# Nanobody contacts on a RelE/StbE family toxin

A loop tyrosine, set between a charged stretch of chain and the face of a β-sheet, is the landmark of this site. The target was an addiction module toxin of the RelE/StbE family from Chloroflexota, possibly one domain of a longer protein, and the binder was a 125-residue nanobody. All structures and outcomes here reflect a computer model's reading of the interface, and none was measured in a laboratory.

Target sequence: MTYRLKLTRQARAEIDTLPGNMRQRIRRTIAQLAENPRPDNAKALRGELRGYYRVRIEAYRIIYTVDDDVVVVEVVRVAKRSPRTYDHL

Starting nanobody: EVQLLESGGGLVQPGGSLRLSCAASGRFDSSYLMGWFRQAPGKGREFVATITGPLKNTYYGDSVKGRFTISRDNSKNTAYLQMNSLRAEDTAVYYCAAGSIFLRNLRPPEEYTYWGQGTQVTVSS

Here is the predicted structure of the unmutated complex.
Amino acid sequence: MTYRLKLTRQARAEIDTLPGNMRQRIRRTIAQLAENPRPDNAKALRGELRGYYRVRIEAYRIIYTVDDDVVVVEVVRVAKRSPRTYDHL
Amino acid sequence: EVQLLESGGGLVQPGGSLRLSCAASGRFDSSYLMGWFRQAPGKGREFVATITGPLKNTYYGDSVKGRFTISRDNSKNTAYLQMNSLRAEDTAVYYCAAGSIFLRNLRPPEEYTYWGQGTQVTVSS
């Protein structure tokens, strides 16, 4: 079953700023999620983010949701993981 | 940049209802969590409610659970807080906040990046 792919504005902007080789790898991984939205290397997030999934590629994380009822994968974020949270003060 | 603008505050009697709105503008979309905090005079900001982006998972502070309902309309970039059965202790300035889904915890105010200016809610006889 092939899922439709959607990207948030933020995810699209984040992908557009990636270095060319990483951008290509991220796009390939996202395309593969349409065929298999829960690959073995995906982590189902828990607690307050339940229903969200994460796939890691080097320092980057793809955060997405899967809606099996309407057969859609929506990529919410593509961002570098930081041990320290980026915050606004 | 994201700008948040609250509206809907005011004076209401105990047991009454109010509906707060928070309109987001700028570089905002459904990838942001949206939440509400409140601050009474002399106190810190208390977590009220938050709602996640596409899935709209909702979470509430213990003091408001069962009385308040958070919702969002992603097509209008707006979050709402329906406040029912209001009590005097609900009197506060209510702040809208937006944050990244990379939050480790939805409750601390320091996890949220963007804030509105606040709207006063006063519950008084």

Numbering runs sequentially along each chain and follows no antibody scheme. In the starting model, the binder's CDR2 lay against that tyrosine, target Y52, and the loop leading into it. CDR1 met target T8, R9 and Q10 at the start of a helix, while CDR3 covered the strand residues I63, R77 and A79. Each variant made one substitution in the binder and was compared with the parent sequence, meaning the best design up to that point.

## The E48 loop and the edge of CDR1

The first variant, L106→I, altered a CDR3 leucine that rested against target E48. It was predicted to destabilize the complex, and the model could not place the binder reliably. Isoleucine branches right beside the backbone, so it may have suited this loop position less well despite being just as hydrophobic.

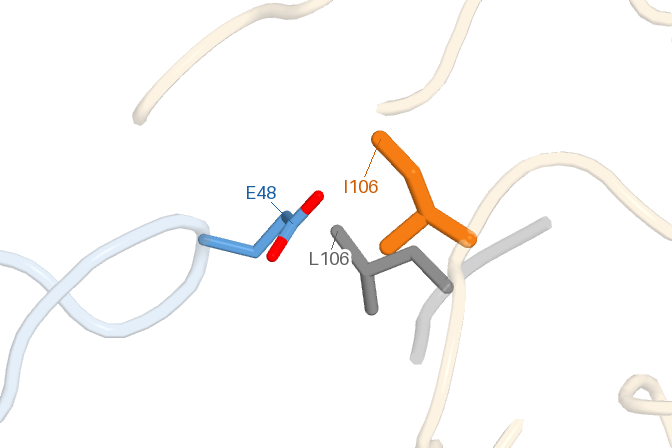
L106→I beside target E48, with the old side chain in gray, the new one in orange and target residues in blue. Each close-up shows one of several predicted models, with close polar atoms joined by dashes; the text counts only contacts that most of the models share.

Y59→H replaced a CDR2 tyrosine that lay against target E48 and hydrogen-bonded to its backbone. Predicted affinity was essentially unchanged, and the parent was kept. Histidine retained the packing but lost the bond. Meanwhile, binder N57 gained a bond to the E48 backbone and binder P54 reached target T65, which may have offset the loss.

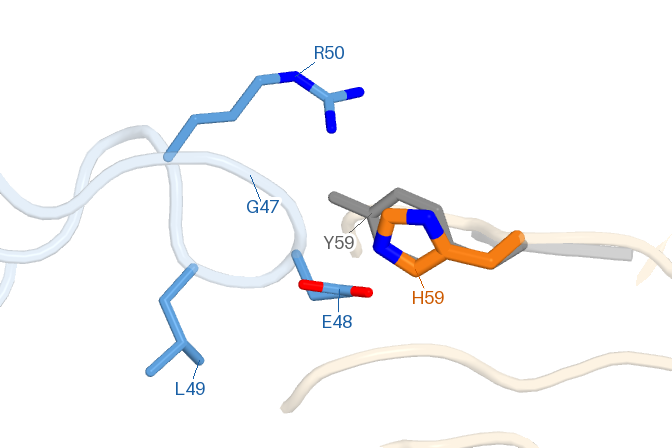
Y59→H with target G47, E48, L49 and R50.

In CDR1, G26→Y put a large ring where a glycine had only grazed target R9. Predicted affinity decreased, and no dependable binding arrangement emerged. Glycine allows backbone angles that other residues resist, and the loop may have needed that freedom.

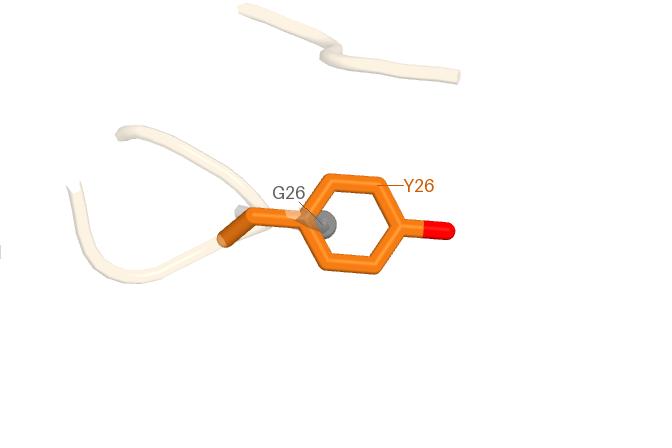
G26→Y, with the variant superimposed on the parent's pose and no target residue near enough to show.

## CDR2 at the sheet and CDR1 near the helix

P54→V changed the CDR2 proline that sat against target Y52, E74 and V76. This substitution was predicted to stabilize the complex and became part of the parent sequence. Valine kept E74 and V76 and exchanged the Y52 contact for T65. The backbone hydrogen bond to Y52 passed from binder G53 to L55, and binder Y59 gained a bond to target R50. Removing the proline ring probably let the turn settle differently while keeping a compact hydrophobic group on the sheet.

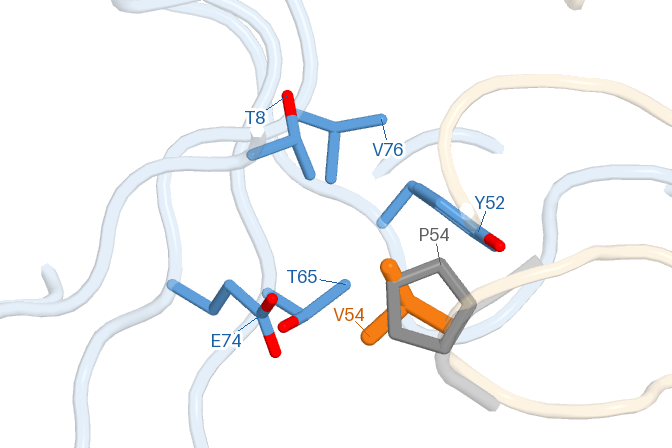
P54→V among target T8, Y52, T65, E74 and V76.

Binder N57, also in CDR2, hydrogen-bonded to the backbone of target R50. With N57→R, predicted affinity decreased sharply, and the binder's placement became uncertain. A short amide is well suited to reaching a nearby backbone, whereas arginine probably overshot it and brought positive charge toward a target arginine.

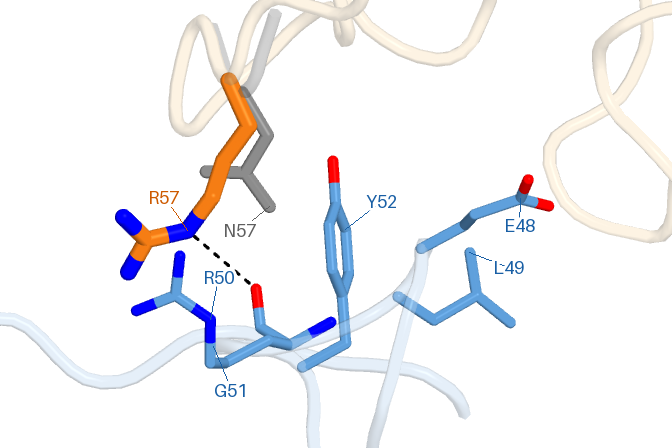
N57→R alongside the target loop from E48 to Y52.

F28→Q replaced a CDR1 phenylalanine that made only glancing contact with target R9. The variant was predicted to destabilize the complex. Glutamine brushed R9 just as lightly, and the bond between binder Y59 and target R50 disappeared. The local contacts did not explain the result, although the ring may have helped support CDR1 from within the nanobody.

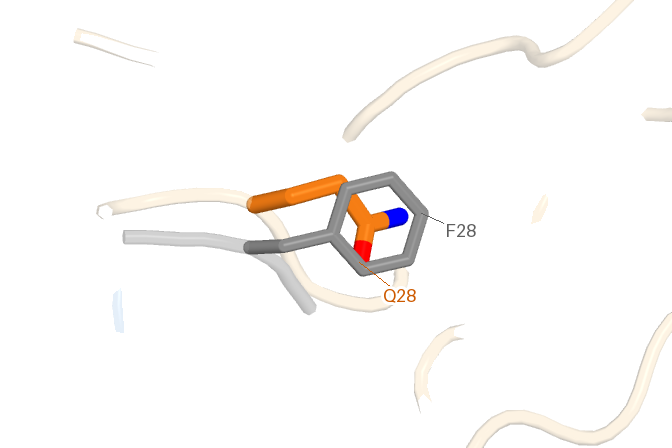
F28→Q, with no target residue close enough to be drawn.

## The E48–L49 flank and the base of CDR3

L106→M returned to the CDR3 leucine lying against target E48. Predicted affinity increased, and methionine was carried forward alongside V54. The new side chain held on to E48 and also reached target L49. Its longer, unbranched shape probably let it extend to hydrophobic surface that leucine had missed. The bond from binder Y59 to target R50 was lost here too, so that bond was evidently not required for a predicted gain.

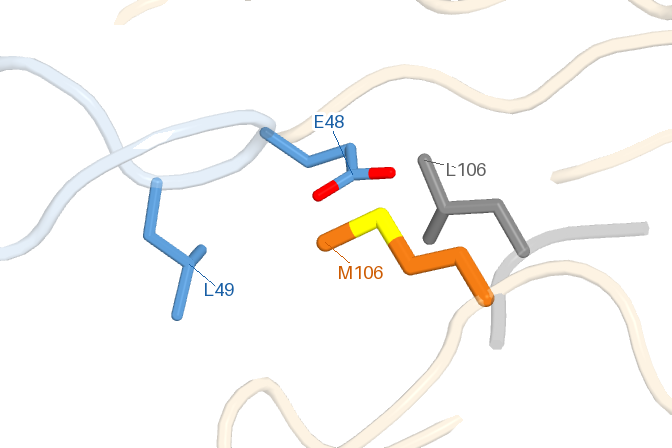
L106→M against target E48 and L49.

Farther along CDR3, E111→Y replaced a glutamate with no consistent target contact. It was predicted to destabilize the complex. Tyrosine found no lasting partner either. Although binder S31 regained a hydrogen bond to target Q10, binder I101 lost its packing against R77, and F102 lost both I63 and R77. The substitution may have shifted CDR3 on the sheet from a distance.

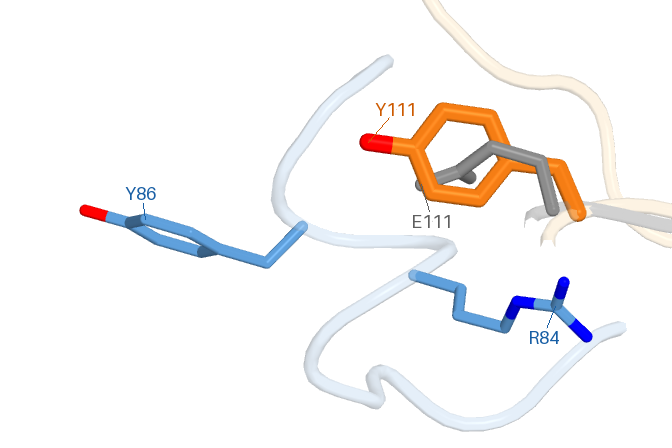
E111→Y with target R84 and Y86.

M106→N put a short polar side chain in place of the methionine spanning target E48 and L49. Predicted affinity decreased. Asparagine made no sustained contact with the target, and the return of the bond from binder S31 to Q10 did not make up for it. Taken with leucine and isoleucine, this suggested that the position rewarded both hydrophobic character and reach.

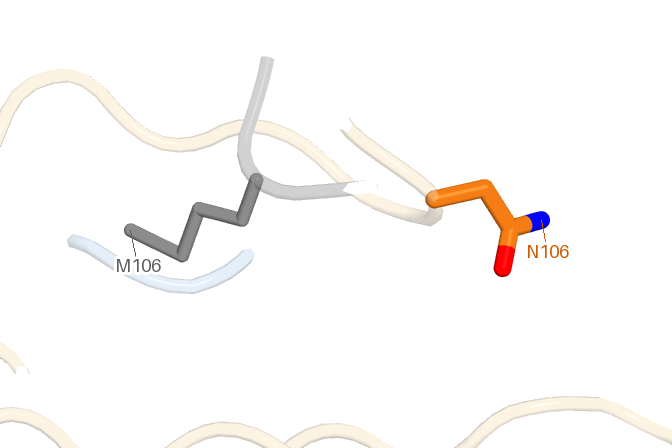
M106→N, with the parent binder superimposed on the new pose and no target residue near enough to show.

E111→L offered an aliphatic replacement for the CDR3 glutamate that had no regular partner on the target. This too was predicted to destabilize the complex. Leucine remained out of steady contact, and no other contact changes accounted for the result. Since both hydrophobic replacements fared worse, the glutamate's charge or polarity may have helped maintain the loop's shape.

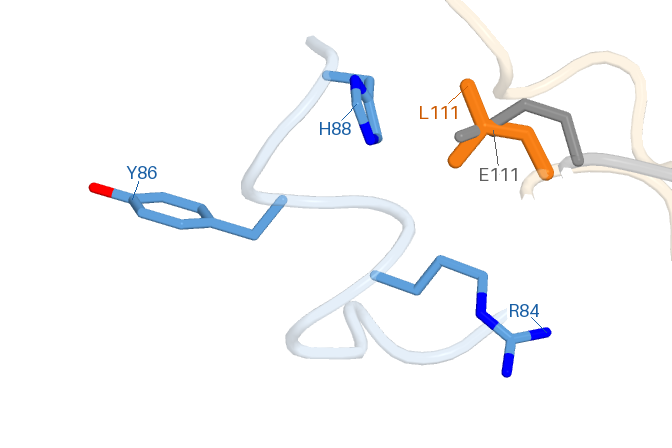
E111→L with target R84, Y86 and H88.

## The R50 backbone, the R77 strand and the C-terminal tail

N57→R was tried on the parent carrying V54 and M106, in which the asparagine hydrogen-bonded to the backbones of target E48 and R50. Again, a large decrease in affinity was predicted, and the model gave no trustworthy arrangement. The likely cause was still a long, charged side chain at a position that called for a short polar one.

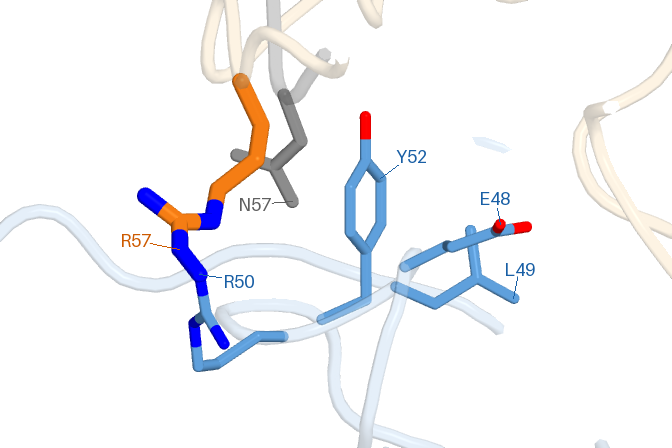
N57→R near target E48, L49, R50 and Y52.

F102→L changed the CDR3 phenylalanine that contacted target I63, R77, A79 and L89. The substitution was predicted to stabilize the complex, and it joined V54 and M106 in the parent sequence. Leucine kept I63, R77 and L89 while giving up A79, and binder S31 recovered its bond to target Q10. A smaller, more pliable hydrophobic side chain may have fitted between strand and tail better than a flat ring, even though it touched less of the target.

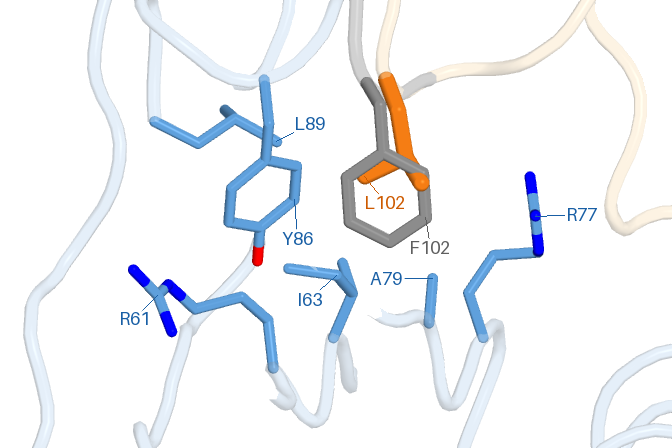
F102→L surrounded by target R61, I63, R77, A79, Y86 and L89.

By this stage, binder R104 in CDR3 formed a salt bridge with target D87 and a hydrogen bond to the backbone of P83, both in the C-terminal tail. R104→G removed that side chain, and predicted affinity decreased. Glycine only skimmed target L89, and binder L102 lost its own contact with L89. The arginine had probably helped hold the tail against CDR3, benefiting its hydrophobic neighbor as well.

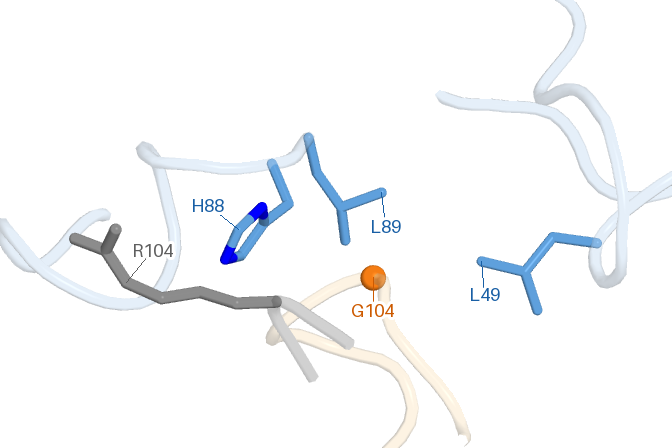
R104→G with target L49, H88 and L89, the parent binder being superimposed on the new pose.

N57→R was then applied to the parent containing L102, where the asparagine still bonded to the backbones of target E48 and R50. It was predicted to destabilize the complex severely. This time the model showed the new arginine close to target R50, with their positive charges near each other. That supported the inference that repulsion compounded the loss of backbone bonds.

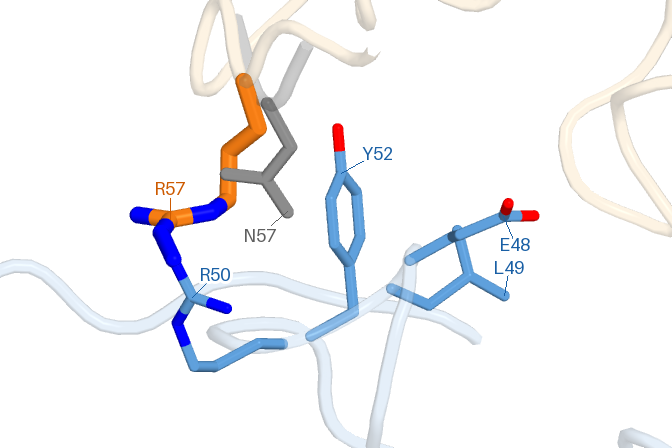
N57→R facing target E48, L49, R50 and Y52.

## Around target Y52, D87 and R9

G53→S added a small side chain to a CDR2 glycine in faint contact with target Y52. Predicted affinity decreased steeply, and the binder had no well-defined position. The turn may have required a backbone shape available mainly to glycine, or simply had no room for a side chain.

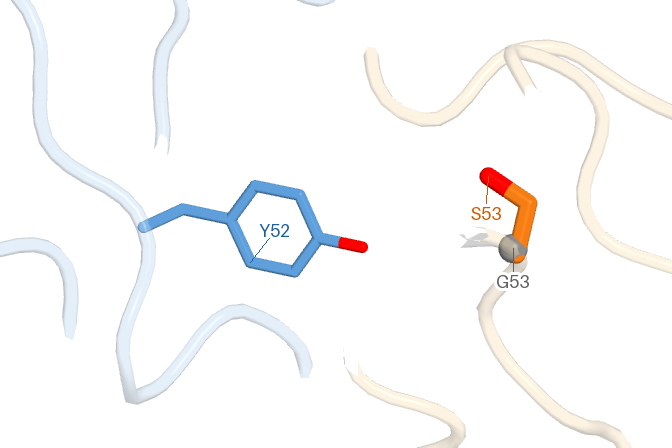
G53→S next to target Y52.

R104→W exchanged the arginine that engaged target D87 and the P83 backbone for a bulky aromatic residue. The variant was predicted to destabilize the complex greatly. Tryptophan lay against target Y86 and H88 but replaced neither polar interaction. Like glycine, it lacked the charge to pair with D87, and its bulk may also have displaced the tail, which would explain the larger penalty.

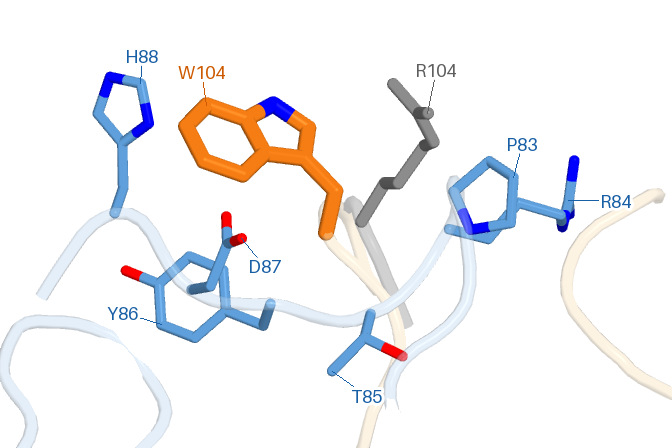
R104→W along the target tail from P83 to H88.

The binder's T52 in CDR2 both packed against and hydrogen-bonded to the target's Y52. Binder T52→Y brought a large decrease in predicted affinity, with no reliable model of how the chains met. Tyrosine still offered a hydroxyl group, but on a much longer side chain that probably could not fit so close to the target ring.

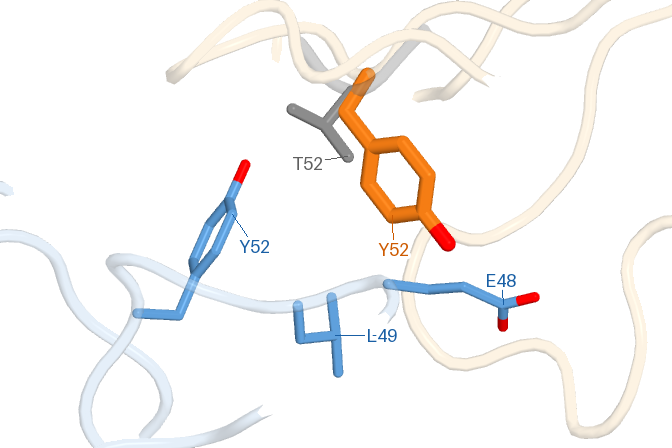
Binder T52→Y with target E48, L49 and Y52.

In CDR1, D29→W replaced an aspartate that rested on target R9 and hydrogen-bonded to the backbones of R9 and Q10. It was predicted to destabilize the complex heavily, and the binding arrangement was left unresolved. Backbone NH groups at the start of a helix lack partners within it, and aspartate is well suited to capping them. Tryptophan could not accept such bonds and probably crowded the site.

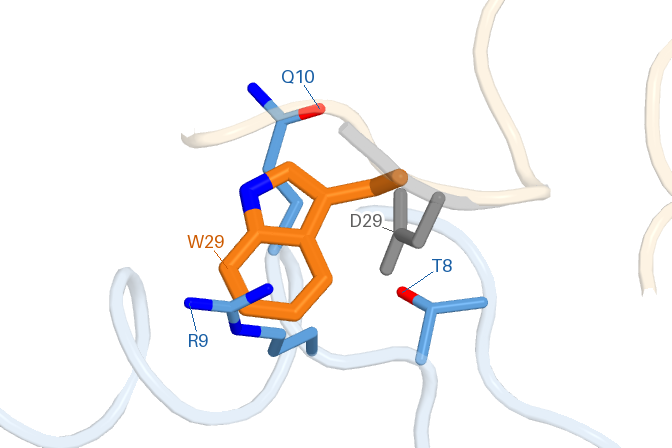
D29→W with target T8, R9 and Q10, the variant being superimposed on the parent's pose.

L55→A shortened the CDR2 leucine that covered target G51, Y52 and T65 and bonded to Y52 through its backbone. Predicted affinity decreased. Alanine preserved the bond and the Y52 packing but no longer reached G51 or T65. Binder T52 also lost its bond to target Y52, binder I101 lost I63, and binder M106 lost L49. The leucine's bulk therefore seemed to help seat both CDR2 and CDR3.

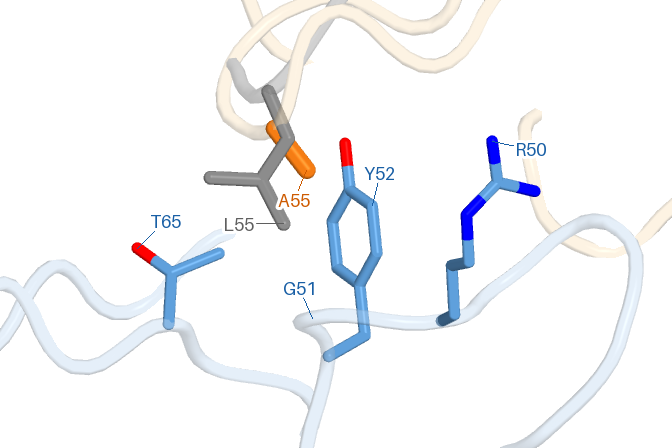
L55→A beside target R50, G51, Y52 and T65.

## The interface as a whole

The best design combined P54→V, L106→M and F102→L. Its predicted affinity was far higher than that of the starting nanobody, and its interface was modelled with confidence.

Final nanobody: EVQLLESGGGLVQPGGSLRLSCAASGRFDSSYLMGWFRQAPGKGREFVATITGVLKNTYYGDSVKGRFTISRDNSKNTAYLQMNSLRAEDTAVYYCAAGSILLRNMRPPEEYTYWGQGTQVTVSS

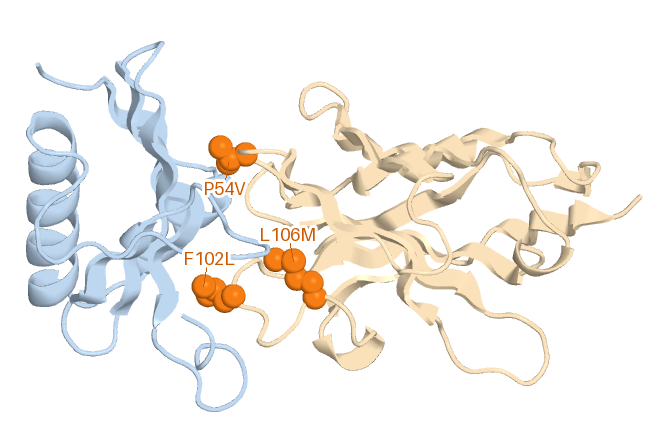
The final complex, with the target in pale blue, the binder in pale orange and the side chains that differ from the start as orange spheres.

The predictions favored well-fitted aliphatic side chains across the middle of the site: binder V54 on target T65, E74 and V76, L55 over G51, Y52 and T65, and L102 on I63, R77 and L89. At binder position 106 they favored a long, flexible hydrophobic residue able to reach target L49. Binder I101 also packed broadly in the center, and S31 and S100 bonded to target Q10 and R77, but none of these was varied.

Around that core, the predictions favored specific polar partners: binder D29 at the start of the target helix, N57 on the E48 and R50 backbones, a small hydroxyl-bearing residue at 52 against the target tyrosine, and R104 opposite D87. Binder position 59 accepted either tyrosine or histidine. Binder G26, F28, G53 and E111 were best left alone despite having little or no target contact. The changes to avoid, on these predictions, were positive charge at 57 beside target R50, large rings in place of the polar anchors, a side chain at 53, and shorter side chains at 55 or 106.